# A nanobody against ribosome-binding factor A

We start with a nanobody of 121 residues that finds no convincing way to sit on its target, ribosome-binding factor A from Buchnera aphidicola subsp. Baizongia pistaciae. Every structure here is predicted, and every verdict on binding is computed from those structures rather than measured.

The target sequence: MQKLNRSFKISNEIKKKISWIICYQLCDPRLFNILISVSSVNLSRDFSYAKIYVSILNNKNISFKEILTILQNSSKHIRYLLAKGIFLRIIPTLHFCHDSSYVNGTKITNLINNVLYNK

The starting nanobody: QVQLQESGGGLVQAGGSLRLSCTYSGQDFSRYDGGWFRQAPGKERETVATISSDGSDIQYADAVKGRFTISRDNAKDTVYLEMNSLKPEDTAVYYCASEDPYDPDWPTINWGQGTQVTVSS

In silico complex, binder last:
Amino acid sequence: MQKLNRSFKISNEIKKKISWIICYQLCDPRLFNILISVSSVNLSRDFSYAKIYVSILNNKNISFKEILTILQNSSKHIRYLLAKGIFLRIIPTLHFCHDSSYVNGTKITNLINNVLYNK
Amino acid sequence: QVQLQESGGGLVQAGGSLRLSCTYSGQDFSRYDGGWFRQAPGKERETVATISSDGSDIQYADAVKGRFTISRDNAKDTVYLEMNSLKPEDTAVYYCASEDPYDPDWPTINWGQGTQVTVSS
């Protein structure tokens, strides 16, 4: 199987499962009513590590850095849940990252909109 | 660094044909696998076809096998998707992609901007 297609399929499967876990299974009260989106998954070459890029649609009164810390502190539990729902020989160790390209672009757009539209 | 540009999309009648091109710039394309993917509205992006760097390993999604042909011209840094016997179900934005070896321990996928293919009945 070509590396491009295998990498795309595995990262997409992990992306879907992590999204489900964060939304329906993690149940952390600090994340209540916070919309967390998994934007992409980047796998190490040997598939032993995964960078999970997330973005936040509404922050409420909690910083994005604090949200990442909560997710990272839960990473072993999230990995355990991932292992139950995916059939891979190696279940990657998870590292949660801020999607700086999406958030940076959204920040610039929001600054422009706030100036023009009092937001 | 690496940029991909799709062309050749458009509106075509069912049963018709279309040829997509993806031009690769920034680095020597002959060293990288290429591919075509698609995303219909409300659906997840899916693999259509992939081709190895030397063209020797080609794979197709079941839904397009026998109708679509992927090829590459490494002298022109271009990957093609020839689509025949098109169906309305093939309507989607088509993206070309390649492996980005910028960090060999953390390879990423480079995506083009996409080209719309619409198949009318």

Residues are numbered sequentially along each chain, without an antibody numbering scheme. Each mutant is made from the best design so far, which we call the template, and is compared with it. The swaps are always in the binder.

1. Here W106L and P107V, neighbours in CDR3, raise predicted binding. The nanobody now has a definite pose. Its Leu106 rests against target Asn42, Leu43, Tyr49 and Lys51, all on strands, while its Val107 touches target Leu43 and Arg45 and makes a backbone-to-backbone hydrogen bond with that leucine. Proline lacks an amide hydrogen and restricts the backbone, so valine may pair more easily with a strand, though we cannot divide the credit between the swaps. This mutant becomes the template.

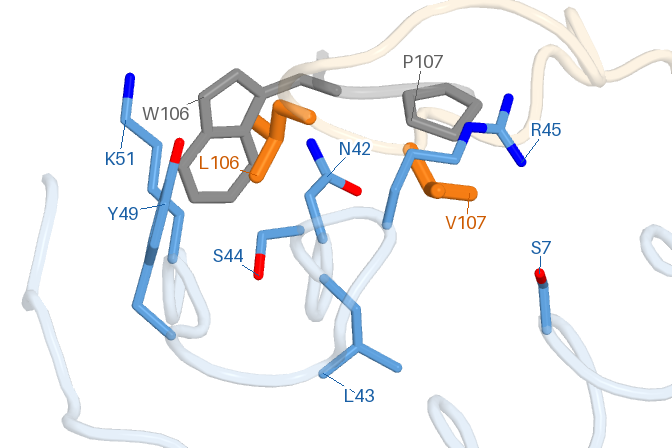
W106L and P107V, with old side chains gray, new ones orange and target residues blue, including Asn42, Leu43, Arg45, Tyr49 and Lys51. Each close-up shows one of several predicted models, with close polar atoms joined by dashes; only those that persist from model to model count as bonds in the text.

2. Under I51L, S52D, P101S and D105G, the computed affinity moves upward. In CDR2, Ser52 only grazes target Gln2, whereas Asp52 hydrogen-bonds to it and forms a salt bridge with target Lys3. Binder Asp33 gains the same interactions, binder Thr50 settles against Gln2, and position 51 keeps its backbone bond there. In CDR3, Ser101 and Gly105 give up backbone bonds to target Lys3 and Arg45, respectively. Acids gathering around the lysine plausibly outweigh those losses. We carry all four swaps forward.

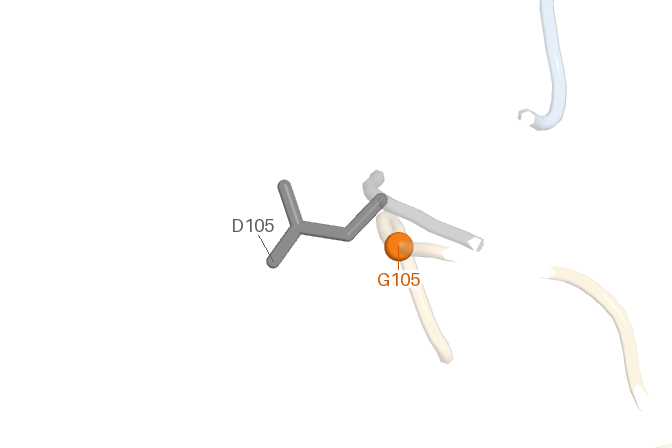
D105G, with no target residue near enough to be drawn.

3. With G34K and S98F, the mutant is predicted to rank below the template. Lys34, like the glycine it replaces, only brushes target Leu4, and Phe98 loses the serine's faint contact with it. Elsewhere, binder Asp33 loses its salt bridge to target Lys3, and binder Thr50 and Asp52 lose their hydrogen bonds to target Gln2. The added bulk may disturb the surface that receives the target's N-terminus.

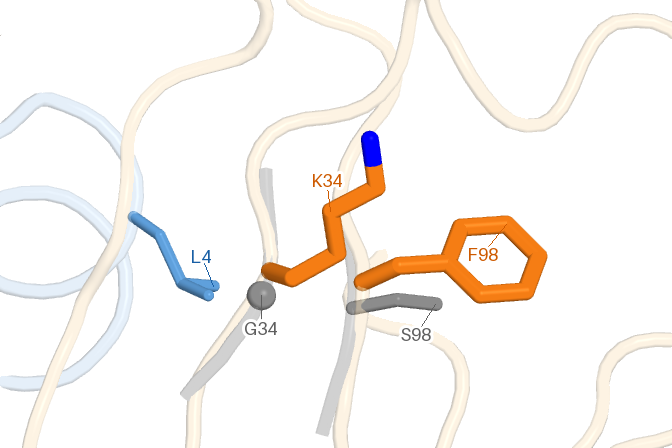
G34K and S98F beside target Leu4.

4. Here G34Y and G105Y lower modelled binding. Tyr34 makes no more of target Leu4 than glycine does. Tyr105 gains a backbone bond with target Arg45, and binder Val107 gains packing against target Leu43. But binder Asp33 and Asp52 both lose their salt bridges to target Lys3, and binder Leu51 loses its bond to target Gln2. The losses at the N-terminus seem to count for more, and we keep the template.

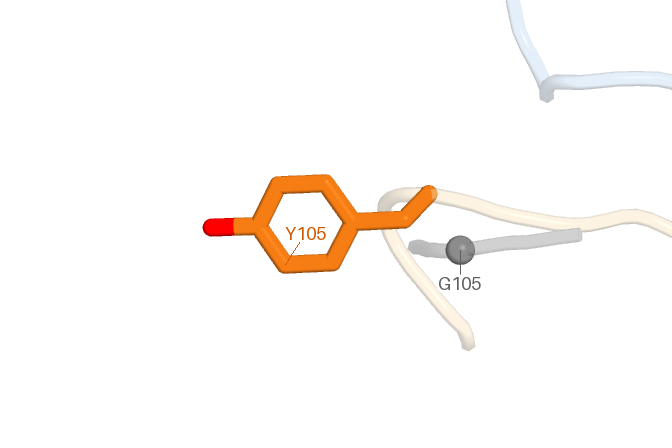
G105Y, with no target residue close enough to appear.

5. Under A97N and L106V, the expected affinity falls sharply, and no reliable pose remains. In the template, Ala97 hardly meets target Leu4, while Leu106 lies across target Asn42, Leu43, Ser44, Tyr49 and Lys51. Valine is shorter and branches nearer the backbone, so it may fail to cover that patch. A polar asparagine at the base of CDR3 could also be responsible.

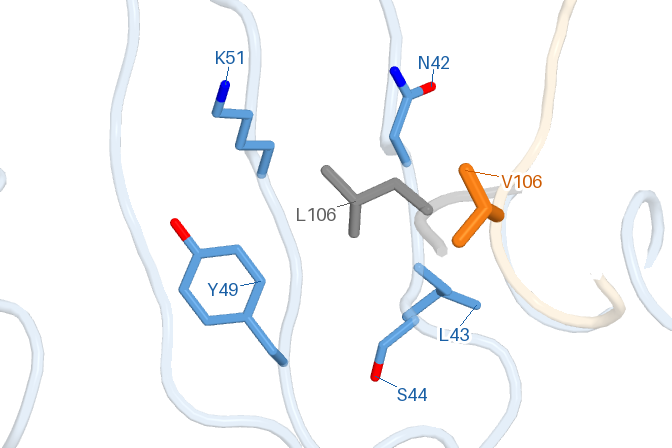
L106V laid onto the template's pose, with target Asn42, Leu43, Ser44, Tyr49 and Lys51.

6. With T50S and E99Q, the prediction puts the binder far below the template. These swaps look conservative, yet the pose becomes uncertain. Consider what they replace: Thr50 hydrogen-bonds to target Gln2 and nestles against Gln2, Leu4 and Asn5, while Glu99 touches target Leu4, hydrogen-bonds to Ser7 and forms a salt bridge with target Arg45. Serine lacks a methyl group and glutamine lacks the charge, and either loss could matter.

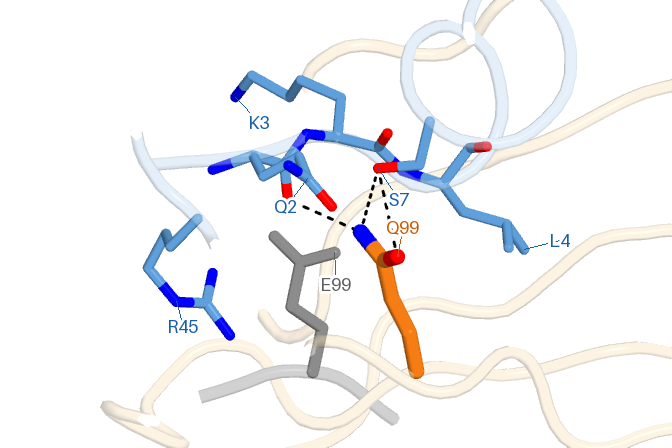
E99Q among target Gln2, Lys3, Leu4, Ser7 and Arg45.

7. Here P104G, G105D, L106Y and V107D greatly lower predicted binding. The mutant has no dependable placement. Pro104 and Gly105 make only glancing contacts in the template, but Leu106 and Val107 hold the region around target Leu43. Putting a larger ring and a charge in place of that aliphatic pair probably spoils the fit, and losing the proline may loosen the loop.

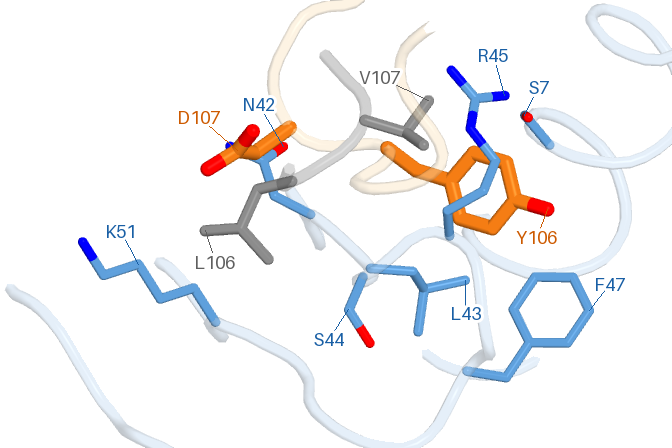
L106Y and V107D laid onto the template's pose, near target Asn42, Leu43, Arg45, Phe47 and Lys51.

8. Under L51H, D52S, D100S and T108I, the modelled affinity moves steeply downward. His51 keeps the backbone bond to target Gln2, and Ser52 makes one too, but serine cannot replace the salt bridge to target Lys3. Binder Asp33 loses its bonds to both residues, and Ser100 lets go of target Arg45. There are gains, including Ile108 against target Asn42 and binder Glu99 against target Lys3, but they apparently cannot make up for the lost polar network.

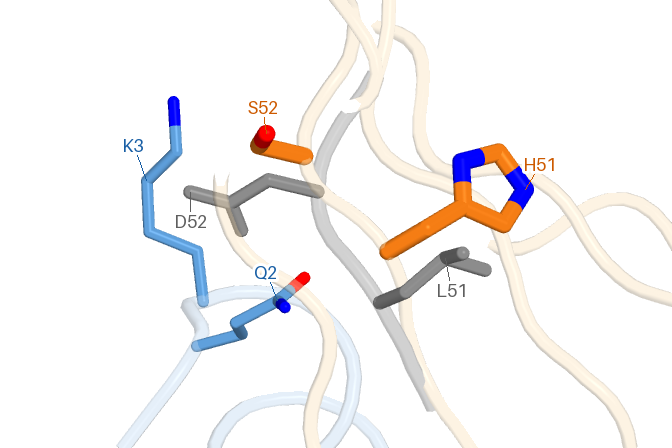
D52S and L51H beside target Gln2 and Lys3.

9. With D103S and T108I, the mutant is expected to bind better than the template. The contacts do not tell us why. Ser103 merely skims target Arg45, where Asp103 has a backbone hydrogen bond. Ile108 is as marginal at target Asn42 as threonine is, and binder Leu106 stops packing against target Ser44. Both swaps enter the template.

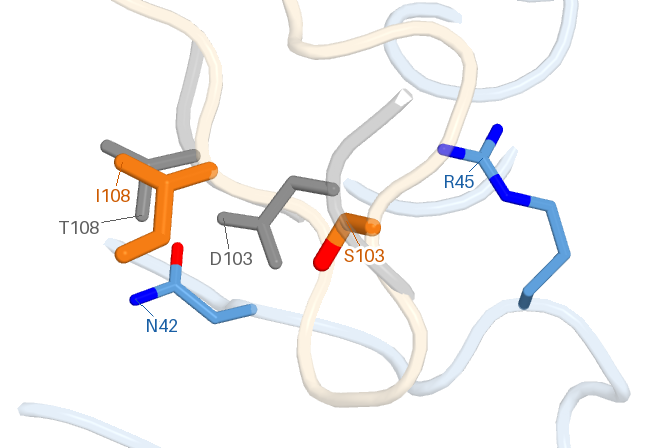
D103S and T108I with target Asn42 and Arg45.

10. Here D57N and V107N cut computed binding severely. Asn57 still lies against target Gln2, and Asn107 keeps the backbone bond with target Leu43 but loses valine's packing against target Arg45. Although binder Ser101 gains a backbone bond to that arginine, binder Glu99 loses its salt bridge to it, and binder Asp33 and Asp52 lose theirs to target Lys3. Backbone pairing alone seems insufficient; the nonpolar side chain at 107, the charge at 57, or both may support the wider interface.

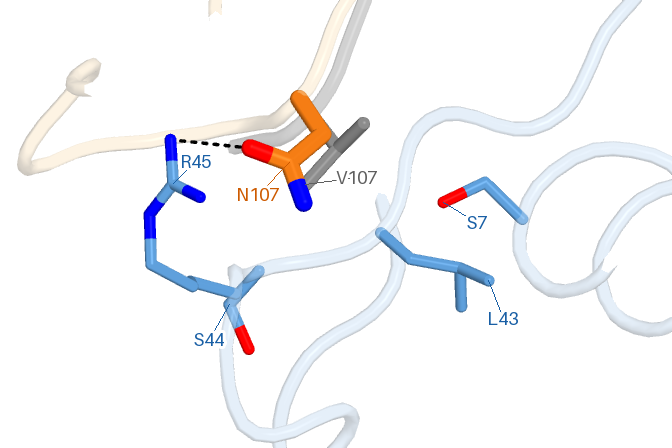
V107N with target Ser7, Leu43, Ser44 and Arg45.

11. Under D33K and G105L, the predicted affinity drops a long way, leaving no trustworthy pose. The template's Asp33 hydrogen-bonds to target Gln2 and pairs with target Lys3, so a lysine here would face another positive charge. Repulsion is a natural explanation, although leucine also adds bulk where Gly105 passes lightly over target Leu43, Ser44 and Arg45.

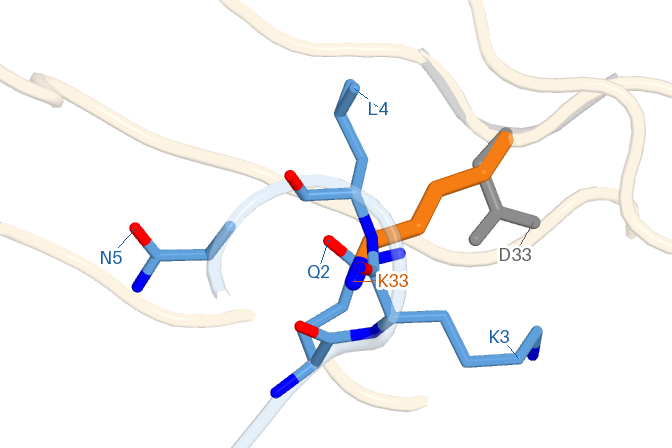
D33K laid onto the template's pose, with target Gln2, Lys3, Leu4 and Asn5.

12. With S101F and G105D, the binder ranks far below the template in predicted binding. Its placement is unresolved. Ser101 has only light contact with target Lys3 and Arg45, and Gly105 contributes little directly, so lost contacts explain little. Since the first mutant finds a pose with Asp105, we might suspect the bulky phenylalanine, but the surrounding residues differ now.

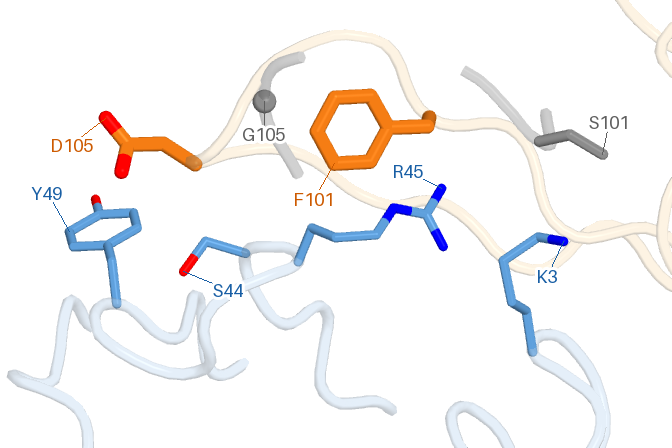
S101F and G105D laid onto the template's pose, with target Lys3, Ser44, Arg45 and Tyr49.

13. Here D52S, S103D, V107P and I108T lower expected binding drastically. All four restore starting residues, and the pose is again uncertain. Ser103 and Ile108 have little contact to lose. Removing Asp52, however, takes away a charged partner for target Lys3, and proline at 107 may obstruct backbone pairing with target Leu43. Those two are the likelier causes.

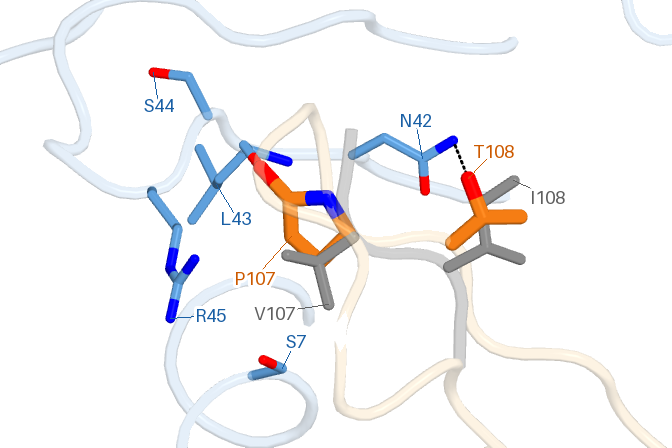
V107P and I108T with target Ser7, Asn42, Leu43, Ser44 and Arg45.

14. Under L51E and Y102R, the computed affinity hardly moves. Glu51 bonds to target Gln2 through the backbone, as isoleucine, leucine and histidine do, which suggests that this contact cares little about the side chain. Arg102, like the tyrosine, stays at the fringe of target Arg45. Binder Gln59 loses a hydrogen bond to target Asn5 at no evident net cost. We keep the template unchanged.

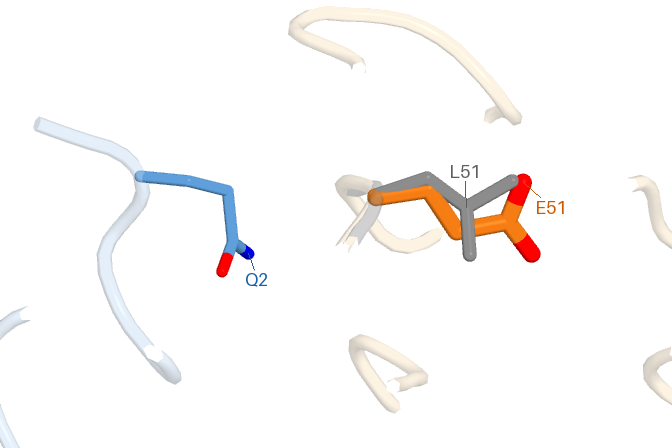
L51E beside target Gln2, with the template laid onto the mutant's pose.

15. With T50M and L106I, the mutant is modelled as a much weaker binder than the template, without a settled pose. Methionine lacks the hydroxyl of Thr50, which hydrogen-bonds to target Gln2, and may be too long for the space by target Leu4 and Asn5. Isoleucine matches Leu106 in size but branches early, as valine does, so shape may matter on the patch around target Tyr49. Neither swap is tested alone.

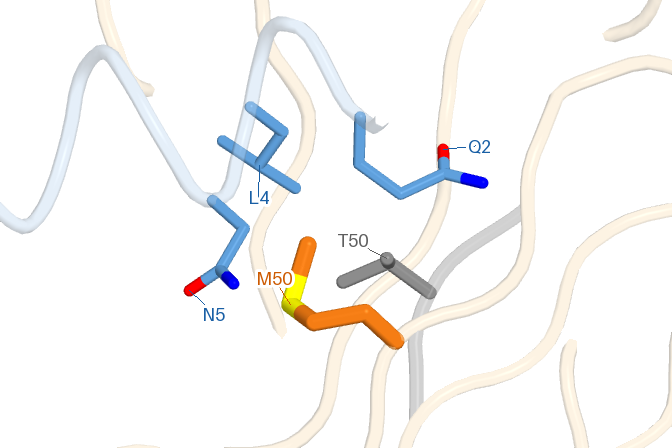
T50M among target Gln2, Leu4 and Asn5.

16. Here G35Q and S101G strongly reduce predicted binding, and no clear docking emerges. In the template, Gly35 just reaches target Leu4, and Ser101 just reaches target Lys3 and Arg45. Glutamine might crowd the leucine, or a new glycine might make CDR3 too flexible, but such faint contacts cannot settle the question.

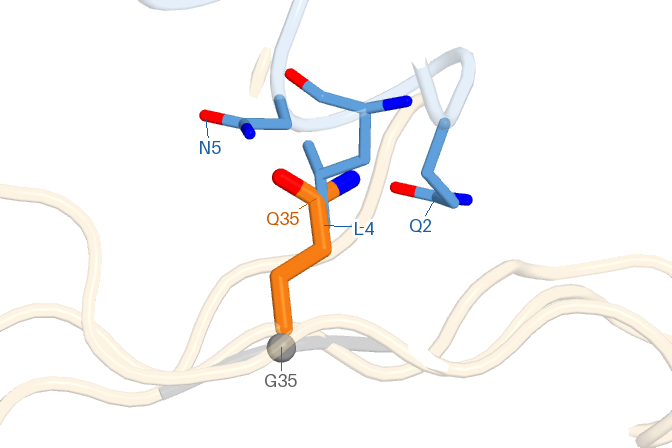
G35Q laid onto the template's pose, with target Gln2, Leu4 and Asn5.

17. Under D100F and G105P, the modelled affinity plunges. Asp100 has a backbone hydrogen bond to target Arg45, whereas Phe100 makes no lasting contact. Pro105 sits more closely against target Ser44 than glycine does, but binder Asp52 loses its salt bridge to target Lys3. A reshaped, stiffer CDR3 may be disturbing contacts beyond the loop itself.

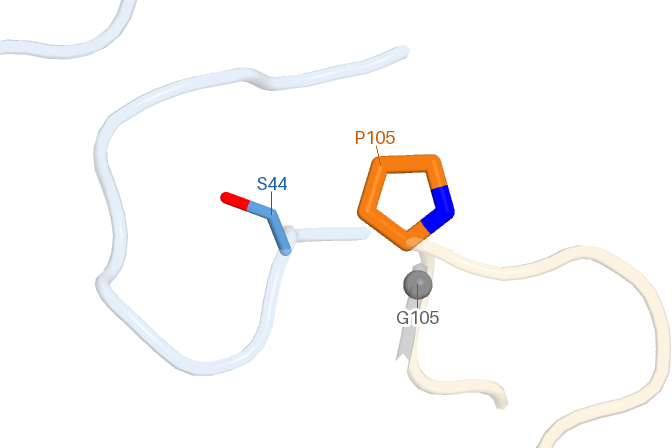
G105P beside target Ser44.

18. With V107Y and I108L, the binder is predicted to fall far behind the template. Leu108 now spreads over target Asn42, Leu43, Ser44 and Lys51, and binder Ile109 gains a backbone bond to Asn42, against which binder Leu106 no longer packs. Tyr107 loses valine's backbone pairing with target Leu43. Binder Asp33 and Asp52 both lose their salt bridges to target Lys3, with Asp33 turning to target Arg45. The loop appears to slide, gaining contacts at the expense of more useful ones.

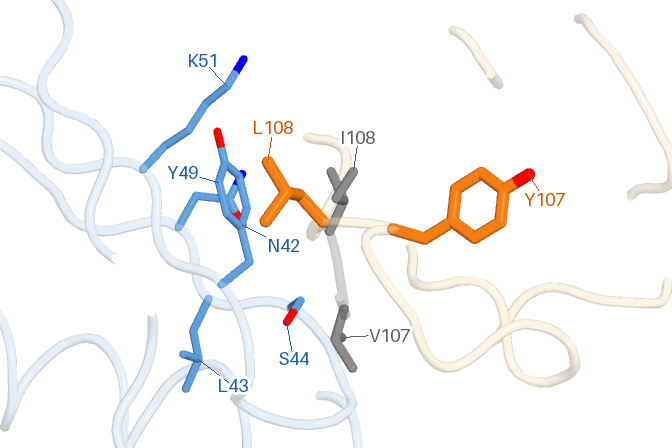
I108L and V107Y near target Asn42, Leu43, Ser44, Tyr49 and Lys51, with the template laid onto the mutant's pose.

The best design overall is therefore mutant 9, carrying I51L, S52D, P101S, D103S, D105G, W106L, P107V and T108I. Its predicted binding is far better than that of the start, and we can place moderate confidence in its modelled interface.

Its sequence: QVQLQESGGGLVQAGGSLRLSCTYSGQDFSRYDGGWFRQAPGKERETVATLDSDGSDIQYADAVKGRFTISRDNAKDTVYLEMNSLKPEDTAVYYCASEDSYSPGLVIINWGQGTQVTVSS

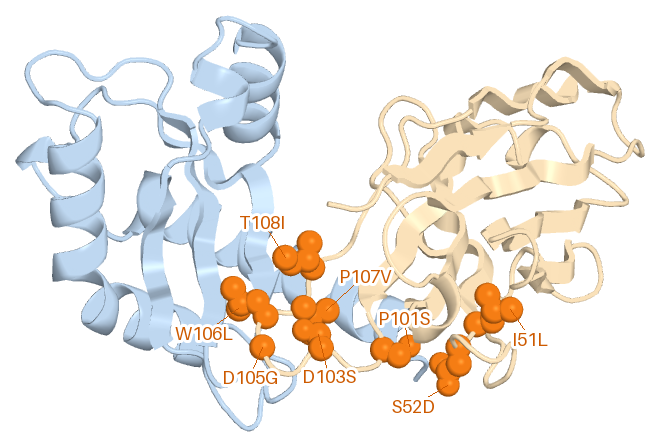
The whole final complex, with the target pale blue, the binder pale orange and the side chains that differ from the start as orange spheres.

So what does this target want? At its N-terminus, the predictions favor acids at binder positions 33 and 52, hydrogen-bonding to target Gln2 and pairing with Lys3. Every mutant that keeps a pose but ranks worse loses a salt bridge to that lysine. Binder Thr50 supplies a small polar side chain that also packs, supported by Asp57 and Gln59, while binder Glu99 links target Ser7 and Arg45. The binder's Phe37, Ile109 and Trp111 give target Phe8 a nonpolar surface, though no swap tests them.

On the target's strands, the predictions favor leucine at binder position 106 and valine at 107, with a backbone free to pair with target Leu43. They tolerate the changes L51E and Y102R together. They disfavor mutants that remove or reverse the key acidic charges, add bulk at 34 or 35, reshape Leu106, or put proline, a polar residue or a large ring at 107. Because the swaps always come in groups, each of these preferences remains an inference about predicted binding.